A protein surface built mostly from helices, with acidic, basic and nonpolar side chains close together, poses a mixed chemical problem. A binder has to cover the nonpolar patches while offering partners to the charged groups that it screens from water. Here such a surface, on a 4-oxalocrotonate tautomerase-like domain-containing protein from Pseudomonadota, was the target for a nanobody (VHH).

Target sequence: MPIIRITVPEGTELSKKDIIRTEIKSAVLRTLAPKETKYDYVSVSEAHGVIGDGLPVVDVDLRPGREAERKKALVDAIARILFDALNVDSKDIYVLFRENVAENHYTGGSPLPEWKPASHLDSSDQ

Starting nanobody: QVQLQESGGGLVQPGGSLRLSCAASGSKDSPRAMGWYRQDPGKGRELVALILLFGVTLYAGSVKGRFTISRDNAKNTVYLEMSSLKPEDTAVYYCNADVLGPGGEIEEFWGQGTQVTVSS

This is the structural model for those sequences.
Amino acid sequence: MPIIRITVPEGTELSKKDIIRTEIKSAVLRTLAPKETKYDYVSVSEAHGVIGDGLPVVDVDLRPGREAERKKALVDAIARILFDALNVDSKDIYVLFRENVAENHYTGGSPLPEWKPASHLDSSDQ
Amino acid sequence: QVQLQESGGGLVQPGGSLRLSCAASGSKDSPRAMGWYRQDPGKGRELVALILLFGVTLYAGSVKGRFTISRDNAKNTVYLEMSSLKPEDTAVYYCNADVLGPGGEIEEFWGQGTQVTVSS
């Protein structure tokens, strides 16, 4: 279950925050391929001040095992979505992936299994 | 209601080429993502290629460099150009699309599948 937190400038319009959340969720579902698709994985918050090269900043918490190509595709999608919504140059966007072992992720009181890409017999993981 | 219609499958010799098409109809907005998955008998579906609304692509390692995905947003259609086909590419190929629903939720749709057979 990946968790994506997007920090945008103070005063970003609500309609733009909703577009950002929705579009990045769609990208996450396809690039990071979580097994459950009904959960909200993405939140958008405002921050006063700047972080590093400025805003936006994107934090992604997830289990290990996603290939570099999946992460790169998500980074590219985020950059395009934020450019379209906020007119931010891709060079100004910071994306951090934080991988933590599956046993440190809990939902419903139980730890998550290891994440693996869909395989020949993948049929029933929730 | 969204419907996905695949076309372009068939029988081809190793080293040959095919072009798959998938048109989405009944969608109010352009699909946020479109792609192709494939399935061998008795196995789960695996990603082949996907393309997001803004043109970002992701390929399975086994097809990278041989397959090219593209989309025409005006027609809500995704294409898969398949070249240098191998017997291992033999599968049913399914079109898939993510569409934004009325409440802001993402709804997933699948086509009926088209057979690709690569044999000498």

All structures and binding outcomes are predictions, with no measurements behind them. Each mutant was made from, and compared with, the current lead, initially the starting nanobody. Numbering runs sequentially along each chain rather than by an antibody scheme, and residues belong to the nanobody unless identified as the target's.

## Mutant 1: A97→T and D98→T

In CDR3, A97 had no lasting contact with the target, whereas D98 lay against target R30 and formed a salt bridge with it. The double threonine mutant was predicted to bind far worse. No reliable bound arrangement emerged. Loss of the charge pair was a plausible cause, although the two mutations were not separated.

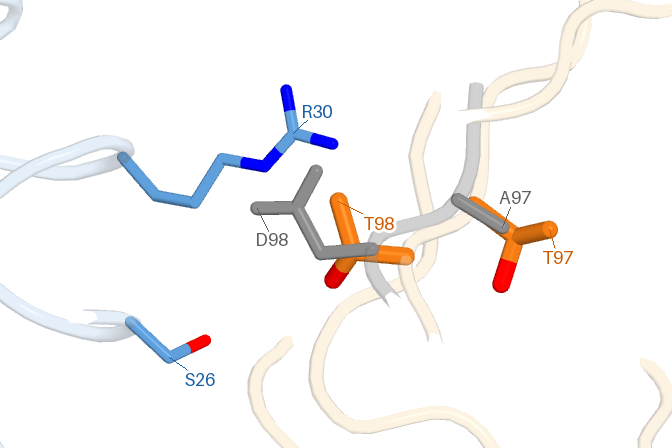
D98→T and A97→T near target S26 and R30, with old side chains in gray, new ones in orange and target residues in blue. Here and below, any dashes link polar atoms that lie close in one sampled model; the text counts only contacts that most of the models share.

## Mutant 2: F54→L and V56→T

These CDR2 residues lay along a target helix, F54 against its R80 and I81, and V56 against its A73, D76 and A77. Computed binding went up sharply, and this mutant became the current lead.

L54 retained the phenylalanine's contacts and added a backbone hydrogen bond to target R80. T56 preserved the valine's packing while hydrogen bonding to target D76 and the backbone of target A77. Elsewhere, R32 stopped packing against target E23 but kept their salt bridge. Threonine resembles valine in shape but carries a hydroxyl, so it probably added polar bonds without spoiling the fit. Either mutation, or both, could have supplied the gain.

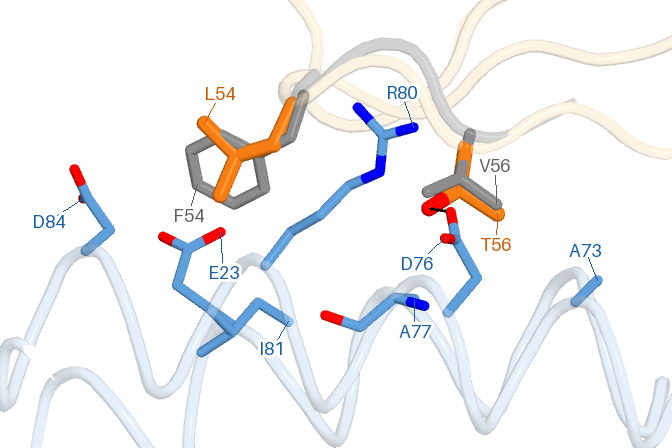
V56→T and F54→L with target A73, D76, A77, R80 and I81.

## Mutant 3: R32→N and A33→G

In CDR1, R32 formed a salt bridge with target E23 and rested on target S26, while A33 only grazed target R30. Together the mutations were predicted to diminish binding greatly. The nanobody could not be placed with confidence, perhaps because the short, neutral asparagine could not replace arginine's charge pair and glycine loosened the loop.

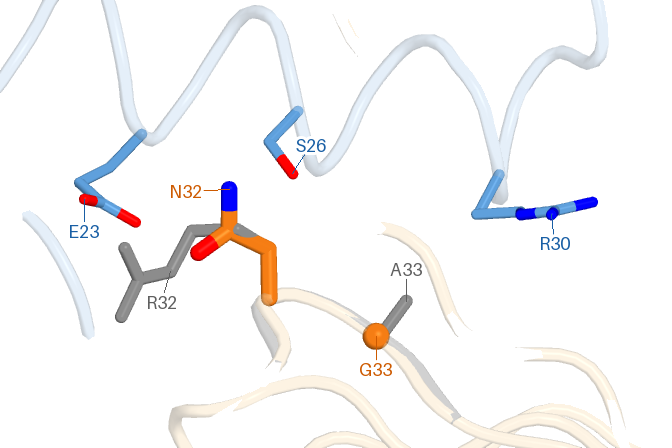
R32→N and A33→G overlaid on the current lead's pose, beside target E23, S26 and R30.

## Mutant 4: L53→R and D98→G

L53 in CDR2 made no persistent target contact, and D98 was paired with target R30. This mutant was predicted to bind much worse. Its position on the target was uncertain, leaving no new contacts to interpret. As in mutant 1, removal of the D98 carboxylate was a likely contributor.

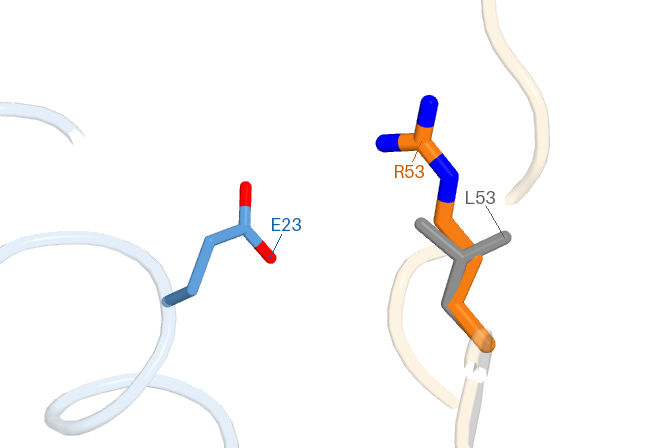
L53→R superimposed on the current lead's pose, near target E23.

## Mutant 5: A33→G and Y59→T

A33 brushed target R30, and Y59 in CDR2 had no regular partner on the target. Computed binding went down. G33 still brushed that arginine and T59 gained no partner, but framework residue Y37 lost its hydrogen bond to target R30 as L52 came into contact with it. The mutated residues' own contacts did not explain the decline, which may have been indirect.

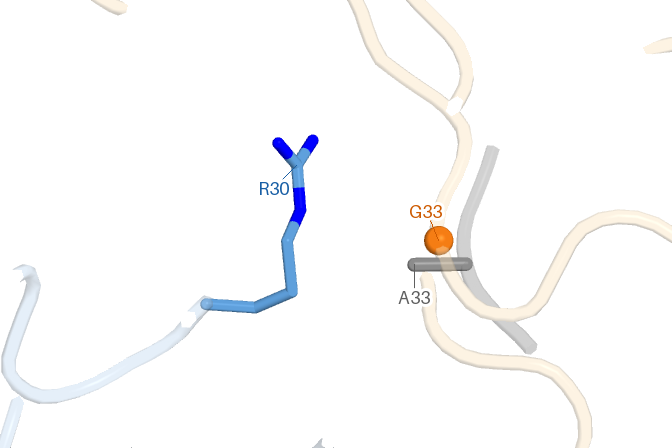
A33→G beside target R30.

## Mutant 6: R32→N and I106→L

R32 engaged target E23 and S26, while I106 in CDR3 leaned on target L29. The pair was predicted to diminish binding severely, and no dependable model of the complex resulted. Because mutant 3 shared both R32→N and this outcome, the missing salt bridge was a more likely cause than the exchange of one aliphatic side chain for another.

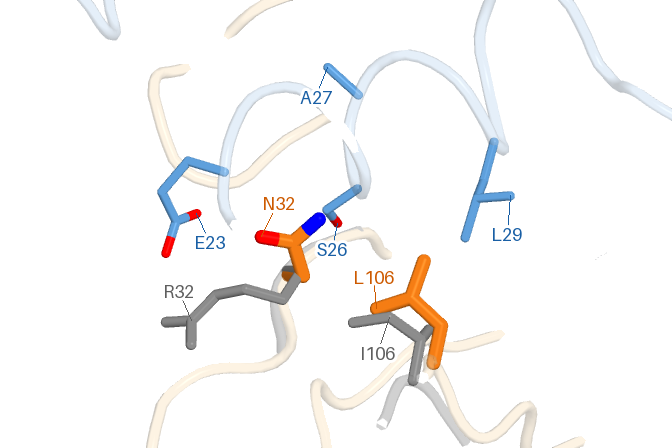
R32→N and I106→L placed on the current lead's pose, with target E23, S26, A27 and L29.

## Mutant 7: D29→G and L53→R

Neither D29 in CDR1 nor L53 touched the target consistently. The mutant was predicted to bind worse. This was despite new salt bridges from R53 to target E23 and D84, and new packing of A33 and L52 against target R30. The contacts did not account for the loss. Glycine may have made CDR1 more mobile, or the cost of stripping water from the charges may have offset their pairing.

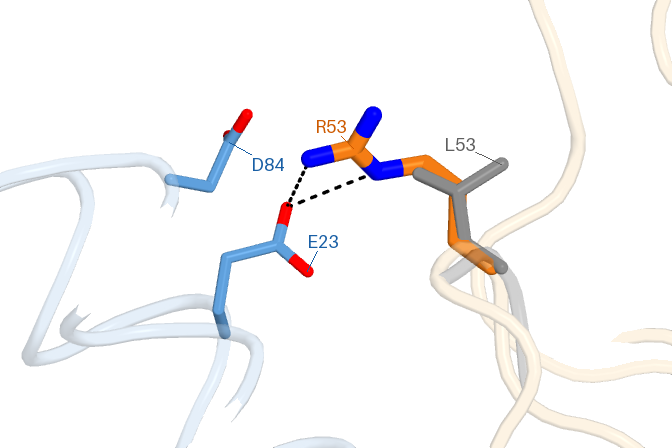
L53→R with target E23 and D84.

## Mutant 8: D98→E and L100→R

Within CDR3, D98 bridged to target R30 and L100 lay against target T22. Computed binding went down steeply, with no trustworthy placement of the nanobody. Glutamate preserved the negative charge, but its extra length may have misaligned the salt bridge. Alternatively, arginine may have been a poor substitute for the nonpolar leucine.

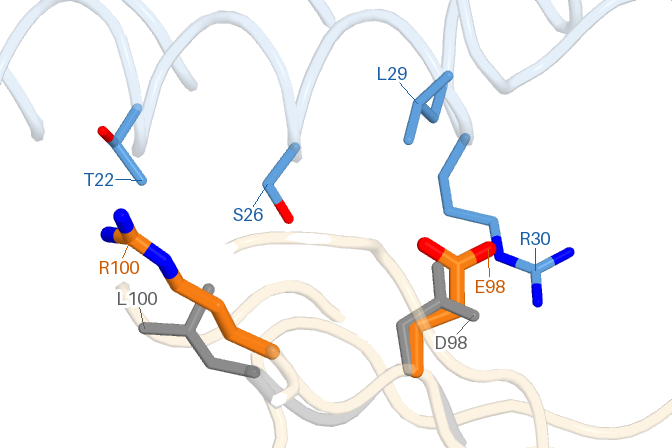
D98→E and L100→R overlaid on the current lead's pose, with target T22, S26, L29 and R30.

## Mutant 9: L54→D and T56→Y

L54 contacted target R80 and I81, and T56 sat against target A73, D76 and A77, with hydrogen bonds at both positions. Their replacement gave a mutant predicted to bind far worse. No convincing binding geometry was found. Tyrosine was probably too large for the threonine's place, while aspartate, although near target R80, would have offered little nonpolar surface to target I81.

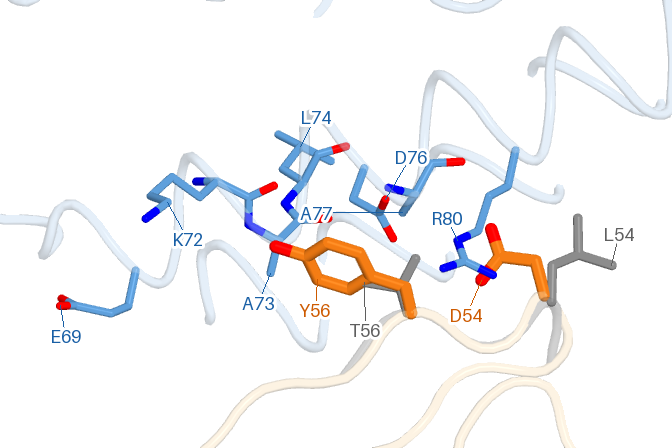
T56→Y and L54→D superimposed on the current lead's pose, near target A73, D76, A77 and R80.

## Mutant 10: L50→D and L58→Q

Of these CDR2 leucines, L50 rested against target R30 and L58 against target E69, R70 and A73. The polar replacements were predicted to diminish binding greatly. The nanobody adopted a different pose, in which D50 formed a salt bridge with target R80 and Q58 lay against the same residue. This suggested that one or both leucines had helped set the original orientation, partly by covering the hydrocarbon stems of charged side chains.

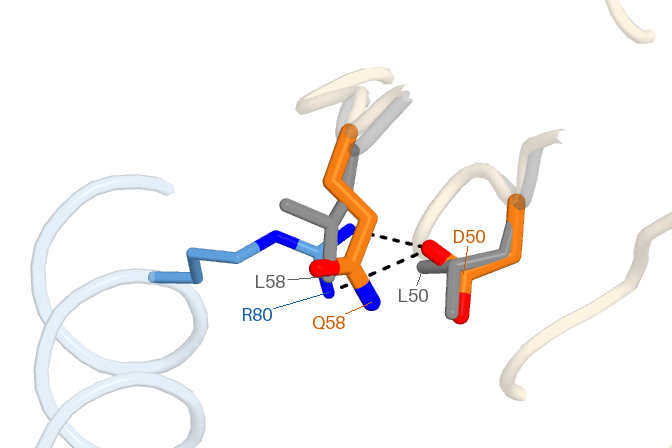
L58→Q and L50→D near target R80, with the current lead overlaid on the mutant's pose.

## Mutant 11: L58→F and D98→L

L58 covered target E69, R70 and A73, and D98 supplied a countercharge to target R30. Computed binding went far down, and the complex could not be modelled reliably. Leucine is close to aspartate in shape but cannot form a salt bridge, which again implicated position 98. Crowding by the phenylalanine ring may also have contributed.

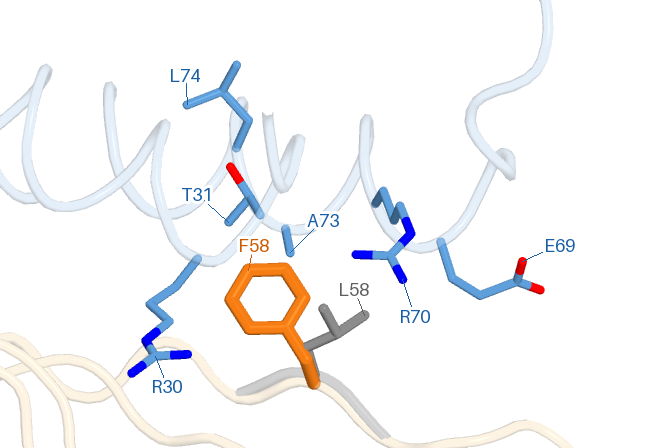
L58→F placed on the current lead's pose, among target R30, T31, E69, R70, A73 and L74.

## Mutant 12: G55→R and L100→Y

G55 in CDR2 made only glancing contact with target R80, while L100 touched target T22. The mutant was predicted to bind much worse, and its bound orientation remained unresolved. Arginine may have brought unwelcome bulk and positive charge near target R80, or tyrosine may have fitted poorly in the leucine's place.

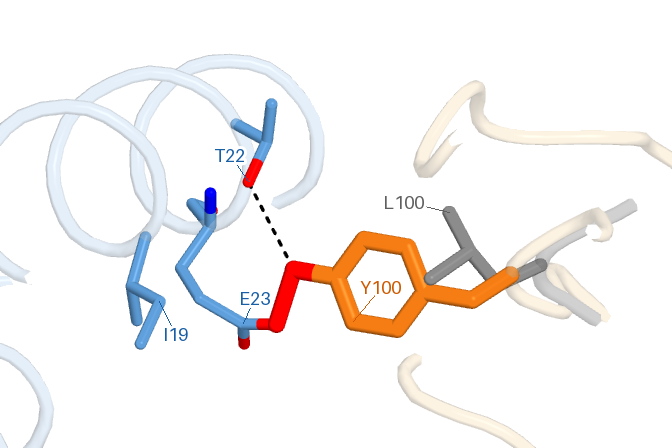
L100→Y with target I19, T22 and E23.

## Mutant 13: D98→Y and I106→Y

Tyrosines replaced D98, a partner of target R30, and I106, a neighbor of target L29. They were predicted to diminish binding by a wide margin. Y98 packed against target L29 and R30, while Y106 touched target S26 and hydrogen bonded to the backbone of target T22. A33 and L52 also settled against target R30. The added contacts apparently could not make up for the lost salt bridge.

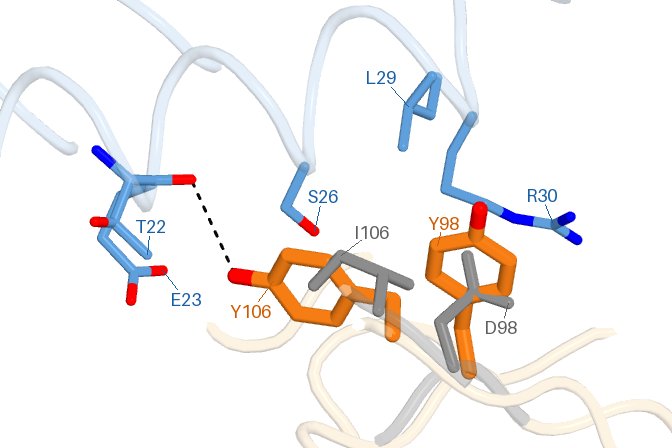
I106→Y and D98→Y with target T22, S26, L29 and R30.

## Mutant 14: L54→M and G55→A

L54 lay against target R80 and I81, and G55 skimmed target R80. Computed binding went down sharply. M54 kept the backbone hydrogen bond and packing with target R80 but traded target I81 for D84. A55 made only the same light contact as glycine, and T56 lost its hydrogen bond to target D76. Poorer nonpolar packing or a turn strained by the loss of glycine could have been responsible.

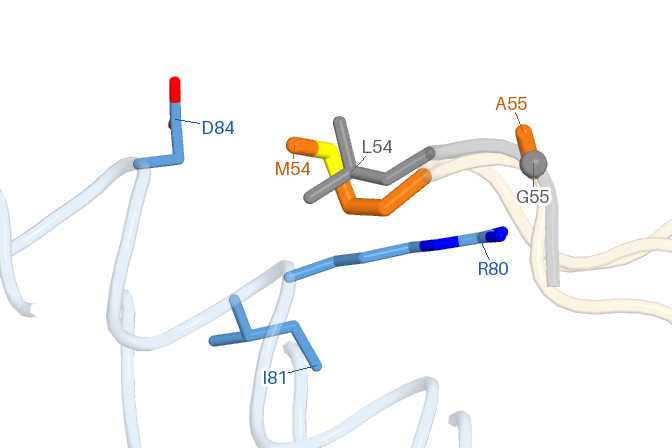
L54→M and G55→A beside target R80, I81 and D84.

## Mutant 15: L53→R and I106→L

L53 lacked a stable target contact, and I106 rested on target L29. This combination was predicted to boost binding, and it became the current lead.

The pose shifted, with R53 forming salt bridges to target E23 and D84 and L106 lying against target K25 and S26. R32 regained its packing against target E23, while A33 made a backbone hydrogen bond to target S26 and pressed against target R30. Y37 and N96 lost their hydrogen bonds to that arginine. Both mutations had appeared with other partners in mutants predicted to bind worse, so either those partners had masked a benefit or the gain depended on this pairing.

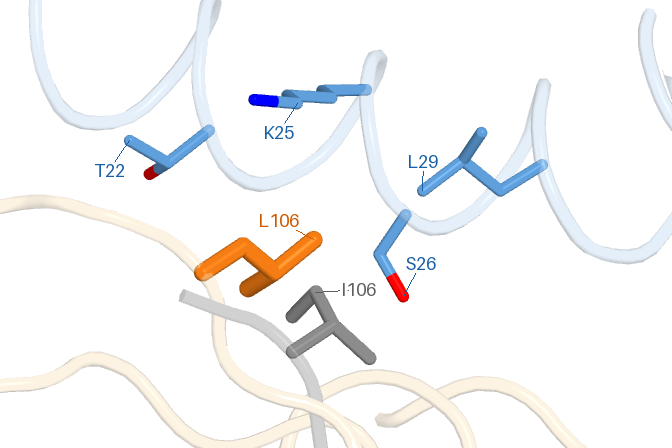
I106→L with target T22, K25, S26 and L29.

## The final design and the target's preferences

Mutant 15 was the best design overall. It carried L53→R, F54→L, V56→T and I106→L, and was predicted to bind far better than the starting nanobody, with a confidently modelled interface.

Final nanobody: QVQLQESGGGLVQPGGSLRLSCAASGSKDSPRAMGWYRQDPGKGRELVALILRLGTTLYAGSVKGRFTISRDNAKNTVYLEMSSLKPEDTAVYYCNADVLGPGGELEEFWGQGTQVTVSS

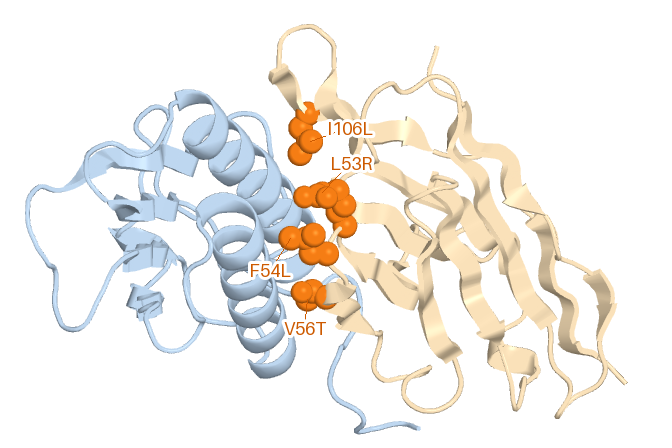
The whole final complex, with the target in pale blue, the nanobody in pale orange and side chains that differ from the start as orange spheres.

The predictions favored matched charges at this site. D98 and E108 formed salt bridges with target R30, R32 with target E23, and R53 with target E23 and D84, although R53 was part of a gain only alongside L106. Every mutant that replaced D98 or R32 was predicted to bind far worse, though each also carried a second mutation.

Around these charges, the predictions favored leucines at positions 50, 54, 58, 100 and 106, alongside the unchanged L52, and a small, hydrogen-bonding threonine at 56. Framework G61 also joined target H120 through a backbone hydrogen bond. Within the limits of paired mutations, the predictions argued against polar replacements for the packing leucines, aromatic bulk at 54, 56, 58, 98, 100 or 106, new glycines in CDR1, and the loss of glycine at 55.